Biochemist: What is the target, and where does the binder sit on it?

Structural biologist: It is a DUF4251 domain-containing protein from Paludibacter, possibly just one domain of it. The binder, a nanobody, lies across a patch of strands and neighbouring loops. Every structure here is a prediction, and every effect on binding is inferred from how the modelled interface scores, with nothing measured.

Biochemist: The target sequence is: MKTKFFLVMGLLVFAGIVWSQNESRQSKAAAKEAKVKKAVETERYRLILDQARPMRGNMIPLTSEYTLTIAQDSAISYLPYFGRAYSAPIGSEGGIKFSEPVLEKKTTFNAKNKSFTVSFKVRAKEDTYRFFVSIWLNGTTTVSVTSNNRQAIDFSGTIELPDK

The starting nanobody, numbered sequentially along the chain, is: EVKLVESGGGLVQPGGSLRLSCAASGSIFILYTMGWYRQTPGKQRDLVADITTSGKTNYGDSVKGRFTISRDNTKNTVYLQMNSLKPEDTAVYYCYGEDVLWNEYWGQGTQVTVSS

Predicted structure:
Amino acid sequence: MKTKFFLVMGLLVFAGIVWSQNESRQSKAAAKEAKVKKAVETERYRLILDQARPMRGNMIPLTSEYTLTIAQDSAISYLPYFGRAYSAPIGSEGGIKFSEPVLEKKTTFNAKNKSFTVSFKVRAKEDTYRFFVSIWLNGTTTVSVTSNNRQAIDFSGTIELPDK
Amino acid sequence: EVKLVESGGGLVQPGGSLRLSCAASGSIFILYTMGWYRQTPGKQRDLVADITTSGKTNYGDSVKGRFTISRDNTKNTVYLQMNSLKPEDTAVYYCYGEDVLWNEYWGQGTQVTVSS
């Protein structure tokens, strides 16, 4: 009798612990998705990029803090460049670095893929850039950049989320 | 870590002008909003002016038309041009910054005194 009662109480406590841990993981995932949705829909977010993929050559891991920031009607880029320049003087001497208004911005959401796509154009001092950005609700991000004067380049990384 | 460093405060006669500057250091990330608050003893900090990365401005009612805020995104620096200063403008002026993640940053403050 006492042994069976102890085992039943032990199982109930154990099941409660497992249920609480599972609820916490689901709540954290939902909270993260909500933060990603809020950031993209309010058009105020920063992408931290940790890989570059030039058109030719291998993937390049990035060890510095390289970012693309969307600030509503502006984009702020601090990105490296690896690849071939076609023509014209390169003012920045090896990067995709600017703070400029965005033009022709489009944002769509795909509920089946759980992802946003964001496209826009920027007229910077040294080039005109076209950005195609994919942001998944799990925070994973890719950025494709094309320009008039240089070969295309891709980046990958994550969206930065607020702690609170 | 982001640090805000103010400069340009001081003593000025009524009707005079001052220009405050505030530079953000310690991060390569641009601040979304930068601006100025001021505080007199025994009172809350009041908004003087702020400005976004795209140049959208907001001014406190008591300074509209006399103060002009501007910023240089390449230097991560905000400026406050204060014209037609009055004794009522006497306060400690605090630089304020807010990043894209809504984290707030404050300077240590600079004294502005408007007196004969």

What holds them together at the outset?

Structural biologist: The nanobody's CDR3 surrounds target Arg44, with a salt bridge from Glu98 and backbone hydrogen bonds from Asp99 and Val100. CDR1 covers the adjacent strands, and CDR2 reaches target Asp73. Each round tests a substitution in the parent, meaning the best design so far.

Biochemist: The first round is Tyr32Arg, in CDR1. How does it fare?

Structural biologist: It is inferior by the score. Tyr32 lies against target Arg44 and Ala71 and hydrogen-bonds to Gln72, whereas the arginine variant has no reliable placement. Swapping a ring for a positive charge beside Arg44 probably costs packing and adds repulsion.

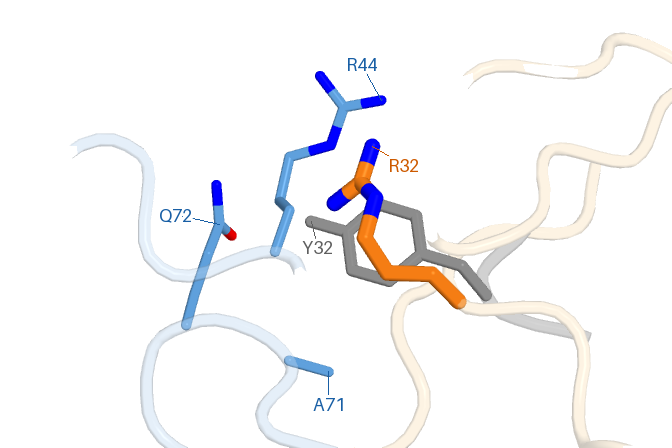
Tyr32Arg near target Arg44, Ala71 and Gln72, with the old side chain gray, the new one orange and target residues blue. These views use one predicted model apiece and draw its polar contacts as dashes; some don't hold up in repeat predictions, and the text doesn't count them.

Biochemist: What about Ser54Arg, in CDR2?

Structural biologist: Predicted affinity is lower. Ser54 hydrogen-bonds to target Asp73, and although arginine could in principle pair with that acid, the predicted complex becomes uncertain. There may be room only for a small side chain.

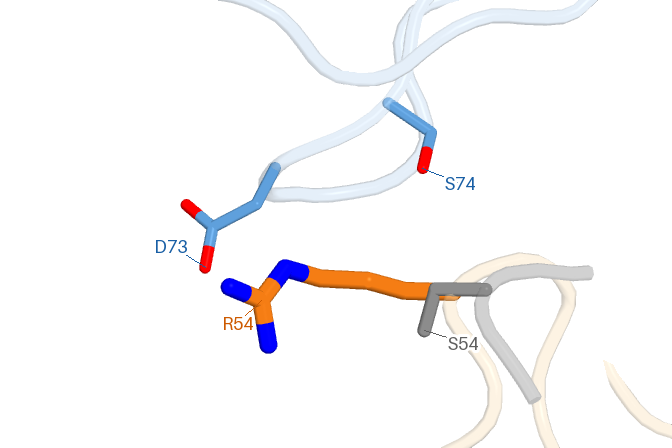
Ser54Arg beside target Asp73 and Ser74.

Biochemist: And Leu101Ile, in CDR3?

Structural biologist: The score favors the parent. Leu101 rests against target Glu160, Leu161 and Pro162, and with isoleucine the model finds no convincing arrangement. These side chains are isomers, so shape seems to matter: isoleucine branches closer to the backbone.

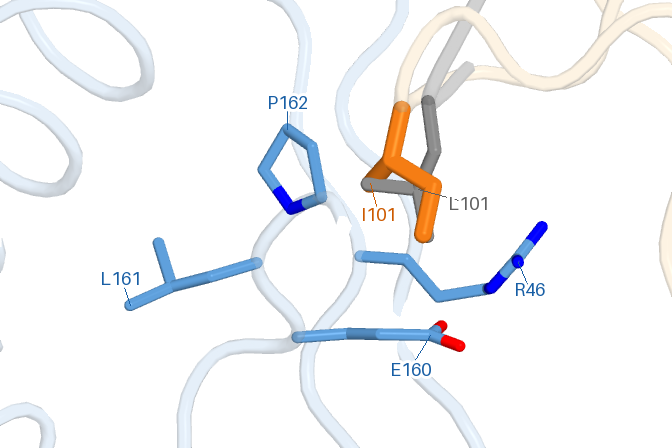
Leu101Ile with target Arg46, Glu160, Leu161 and Pro162.

Biochemist: What does Tyr32Lys do?

Structural biologist: It too lowers predicted affinity. No dependable binding mode replaces the tyrosine's contacts with target Arg44, Ala71 and Gln72. Like arginine, lysine offers a flexible, positive chain where a flat ring seems to fit.

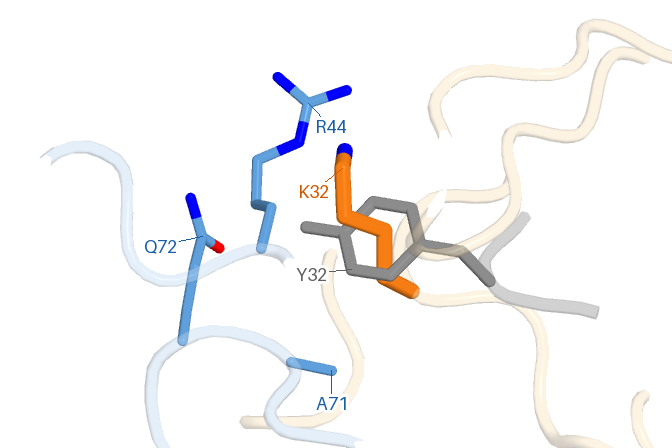
Tyr32Lys with target Arg44, Ala71 and Gln72.

Biochemist: How does Leu101Trp compare?

Structural biologist: By the score, it is inferior, and the docking is doubtful. Tryptophan has more nonpolar surface, but may be too bulky for leucine's place against target Glu160 through Pro162.

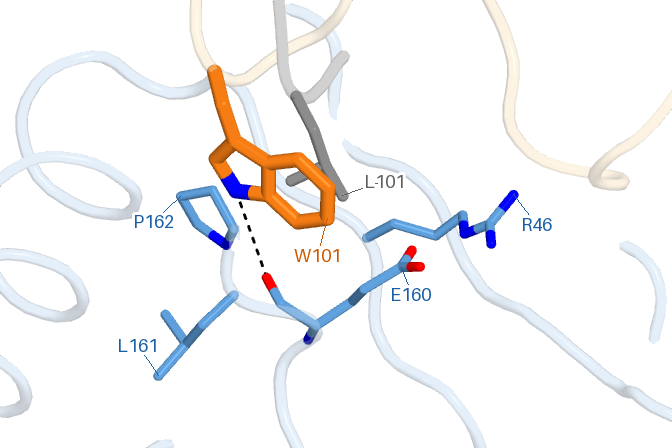
Leu101Trp near target Arg46, Glu160, Leu161 and Pro162.

Biochemist: And Leu101Asn?

Structural biologist: Again predicted affinity is lower, with no trustworthy complex. Asparagine roughly resembles leucine in outline but is polar, a poor partner for target Leu161 and Pro162. Together, these variants suggest that both leucine's shape and its nonpolar character count.

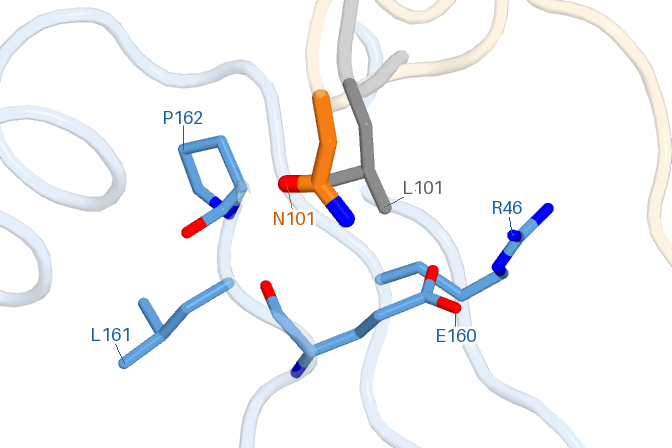
Leu101Asn beside target Arg46, Glu160, Leu161 and Pro162.

Biochemist: What happens with Asp99Pro, also in CDR3?

Structural biologist: The variant is inferior by the score. Asp99 hydrogen-bonds to target Arg44 through its backbone, and with proline the binder's position is unresolved. Proline removes a negative charge and constrains the main chain, either of which could unsettle the loop.

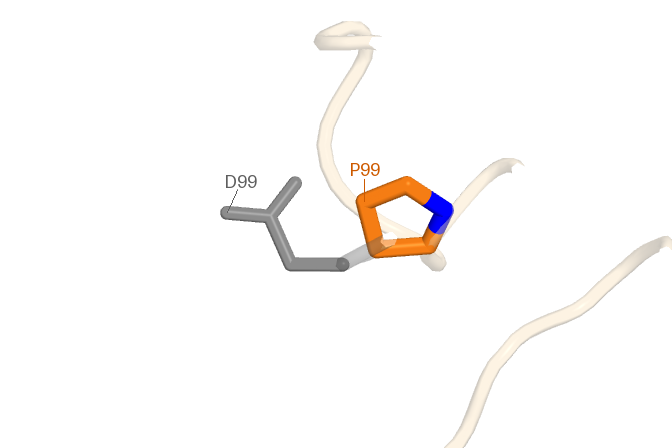
Asp99Pro, with no target residue close enough to be drawn.

Biochemist: Where does Ser54Thr come out?

Structural biologist: Below the parent in predicted affinity. Threonine keeps a hydroxyl that might bond to target Asp73, yet the model cannot place the binder with confidence. Even an added methyl may crowd this spot, which would fit the arginine result.

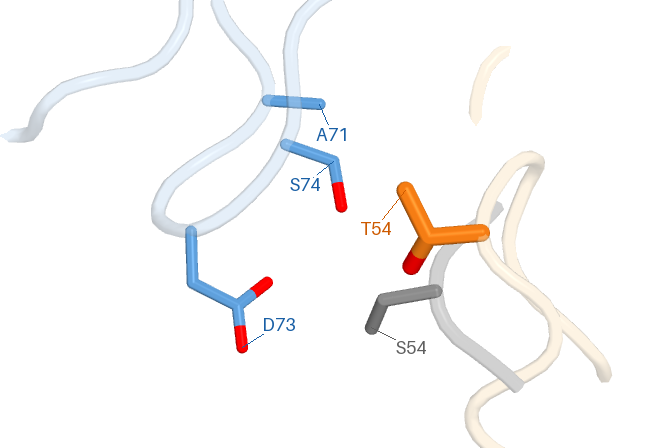
Ser54Thr with target Ala71, Asp73 and Ser74.

Biochemist: What about Tyr32Gln?

Structural biologist: It scores as inferior, without a credible docked structure. Glutamine is neutral and can hydrogen-bond, so charge alone cannot explain this position. All the replacements so far lack the ring that meets target Arg44 and Ala71, making that the likelier common cause.

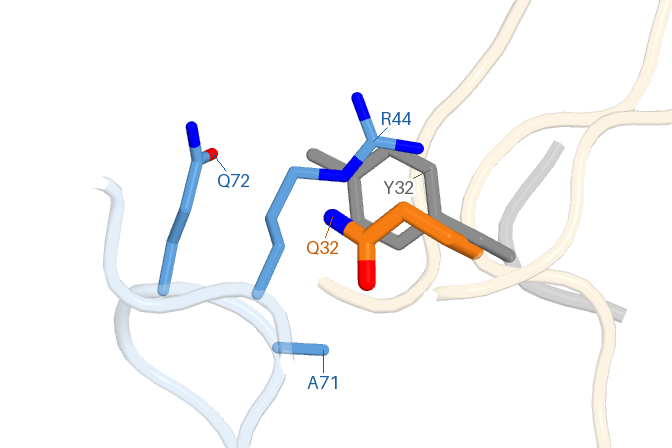
Tyr32Gln near target Arg44, Ala71 and Gln72.

Biochemist: And Val100Ala, in CDR3?

Structural biologist: Predicted affinity falls. Val100 nestles against target Arg44 and Arg46, while its backbone bonds to Arg44. Alanine could keep that bond, but the complex is poorly defined, suggesting that valine's nonpolar bulk helps seat the loop.

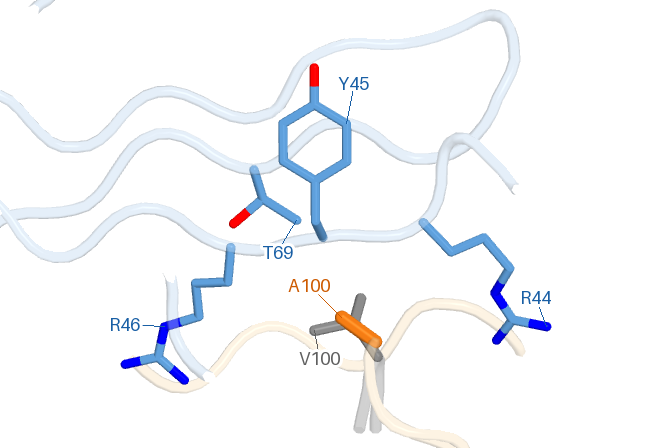
Val100Ala with target Arg44, Tyr45, Arg46 and Thr69.

Biochemist: What does Phe29Asp do in CDR1?

Structural biologist: Predicted affinity is higher, and this becomes the parent. Phe29 lay against target Arg46, Glu65 and Thr67. Asp29 instead forms a salt bridge with Arg46, and both touches and hydrogen-bonds to Thr69. A carboxylate suits that pairing of positive charge and hydroxyl.

The nanobody also shifts. Its Thr53 gains a hydrogen bond to the backbone of target Ala71, and its Ser54 leaves Asp73 to bond with Gln72 through backbone and side chain. The benefit may come from this reseating as well as the salt bridge.

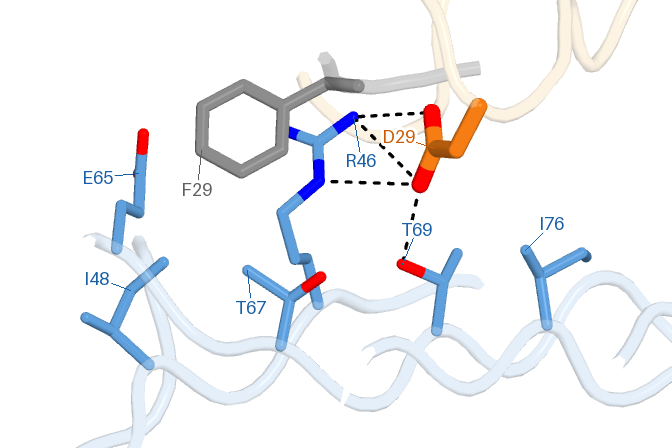
Phe29Asp among target Arg46, Ile48, Glu65, Thr67, Thr69 and Ile76.

Biochemist: On that parent, how does Asp99Thr fare?

Structural biologist: It is far inferior by the score. No secure model remains to show the backbone bond to target Arg44. Threonine, like proline, removes the carboxylate, which may support the loop's shape or complement this arginine-bearing surface.

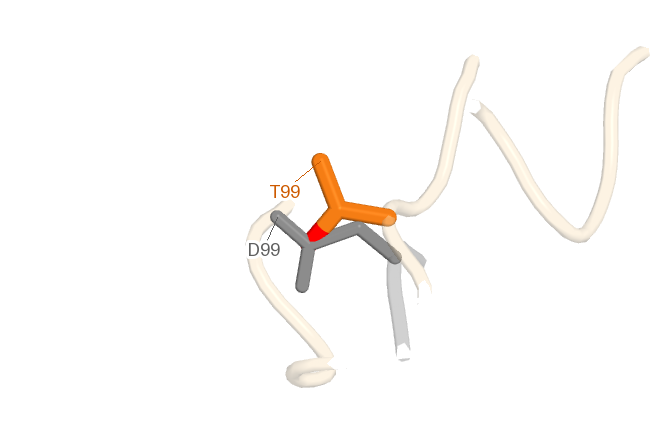
Asp99Thr, with no target residue near enough to appear.

Biochemist: And Tyr32Phe?

Structural biologist: This one is superior by the score and is carried forward. In the parent, Tyr32 touches target Arg44 and Gln72 and hydrogen-bonds to the latter. Phe32 gives up that bond, but still touches both and reaches Ala71. Meanwhile, binder Thr53 gains a hydrogen bond to Gln72, and Asp29 now meets target Ile76. The ring appears to be what matters, with CDR2 able to satisfy Gln72 in the hydroxyl's absence.

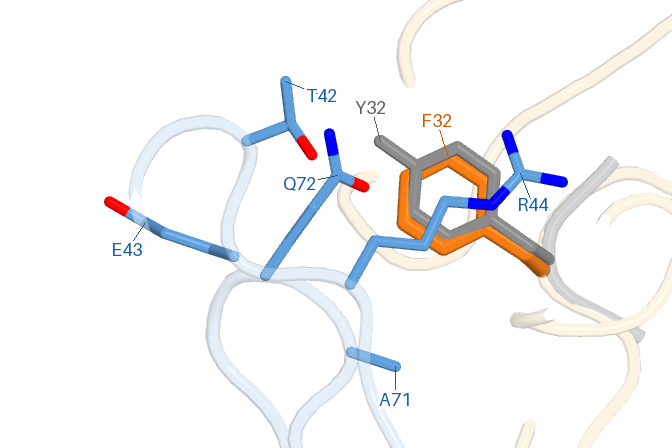
Tyr32Phe with target Thr42, Glu43, Arg44, Ala71 and Gln72.

Biochemist: What is the result for Asp99Asn?

Structural biologist: Predicted affinity is much lower. Asn99 keeps the backbone bond to target Arg44, and binder Trp102 even gains contact with Pro162. However, binder Asp29 loses its hydrogen bond to Thr69 and its packing against Thr69 and Ile76. The local contacts do not explain so large a drop. Since proline, threonine and asparagine all lack the negative charge, I infer that it matters indirectly.

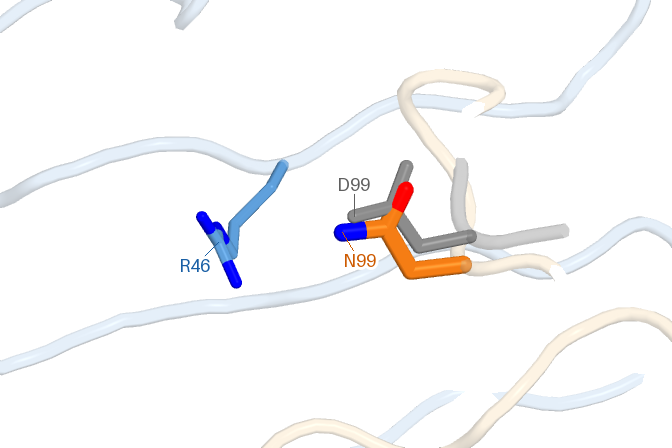
Asp99Asn near target Arg46.

Biochemist: How about Val100Glu?

Structural biologist: The score marks it as far inferior. Val100 now fits against target Arg44, Tyr45, Arg46 and Thr69, retaining its backbone bond to Arg44, while the glutamate variant yields no reliable complex. Nearby arginines do not guarantee a home for an acid. Taken with alanine, this suggests a snug space that needs nonpolar filling.

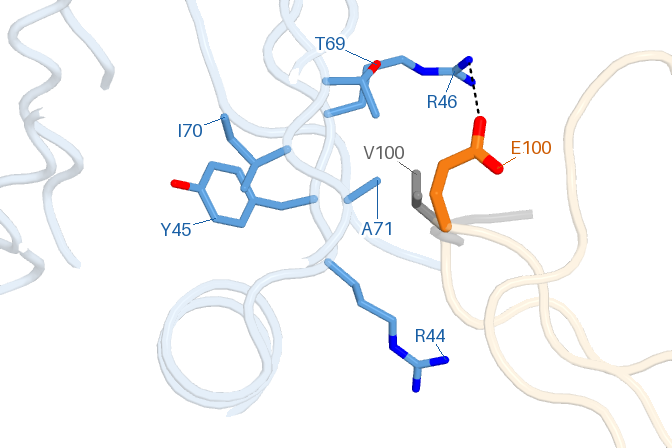
Val100Glu among target Arg44, Tyr45, Arg46, Thr69, Ile70 and Ala71.

Biochemist: What does Thr53Ala do in CDR2?

Structural biologist: It lowers predicted affinity. Thr53 sits against target Ala71 and hydrogen-bonds to its backbone and to Gln72, whereas alanine only grazes Ala71. Binder Ser54 also loses its backbone bond to Gln72, and Val100 its contact with Tyr45. Threonine's hydroxyl and bulk probably steady the interface beyond their own position.

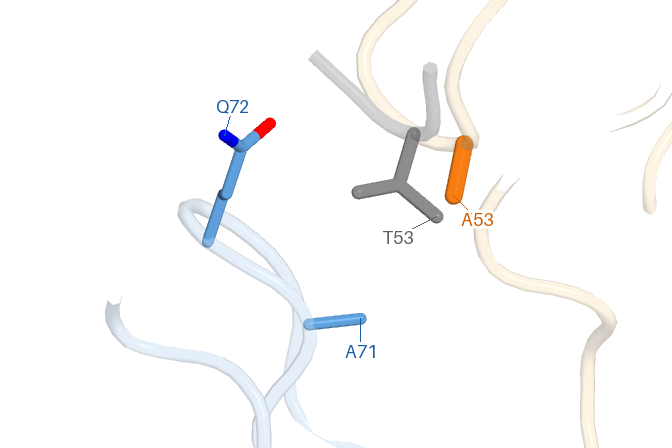
Thr53Ala beside target Ala71 and Gln72.

Biochemist: And Trp102Tyr, in CDR3?

Structural biologist: Predicted affinity is higher, so the substitution is kept. Trp102 lay against target Lys38 and Arg44. Tyr102 stays with Arg44 but trades Lys38 for Pro162. Aromatic rings often pair well with arginine and proline, and the smaller ring may fit better here, though the contacts alone do not settle why.

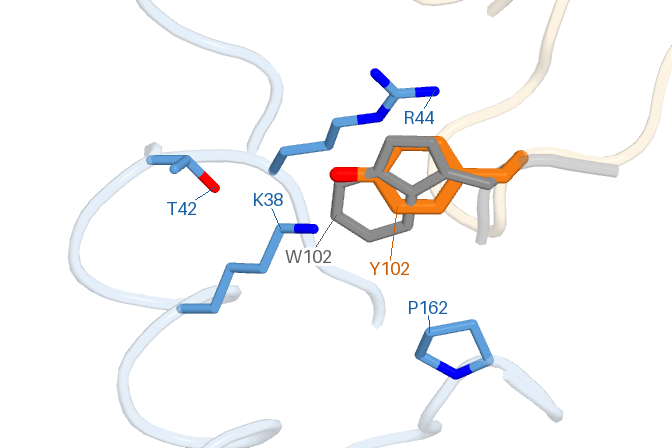
Trp102Tyr with target Lys38, Thr42, Arg44 and Pro162.

Biochemist: Which design is best overall?

Structural biologist: The one combining Phe29Asp, Tyr32Phe and Trp102Tyr. It is far superior to the start by the score, and its interface is predicted with confidence.

Its sequence is: EVKLVESGGGLVQPGGSLRLSCAASGSIDILFTMGWYRQTPGKQRDLVADITTSGKTNYGDSVKGRFTISRDNTKNTVYLQMNSLKPEDTAVYYCYGEDVLYNEYWGQGTQVTVSS

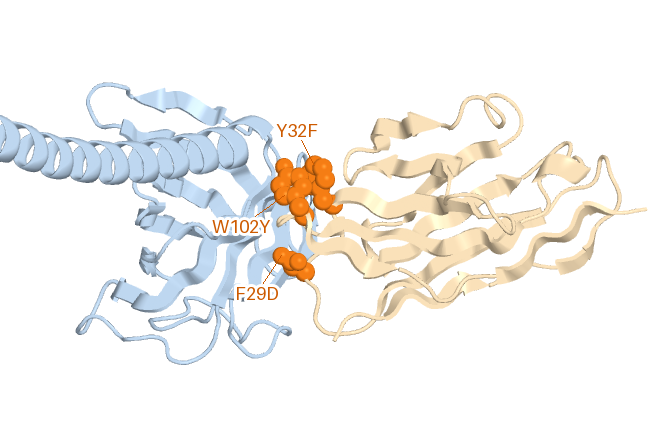
The final complex, with the target pale blue, the binder pale orange and the side chains that differ from the start as orange spheres.

Biochemist: So what does this target want from a binder?

Structural biologist: The predictions favor surrounding target Arg44 with aromatic rings at binder positions 32 and 102, a salt bridge from Glu98, and backbone bonds from 99 and 100. They prefer aspartate at 29, facing target Arg46 and Thr69, and at 99, where its role seems indirect. Nonpolar contacts come from valine at 100 and from leucine at 101, against target Glu160 and Leu161. In CDR2, small hydroxyl-bearing residues, Thr52, Thr53 and Ser54, bond to target Gln72, with Thr53 also holding the Ala71 backbone. Thr52 and Glu98 are never varied, so their roles rest on modelled contacts alone.

The predictions argue against flexible polar or positive side chains at 32, removing the charge at 99, shrinking or charging 100, reshaping 101 and trimming 53 to alanine. Larger residues at 54 are also disfavored, though tested only before the nanobody shifts.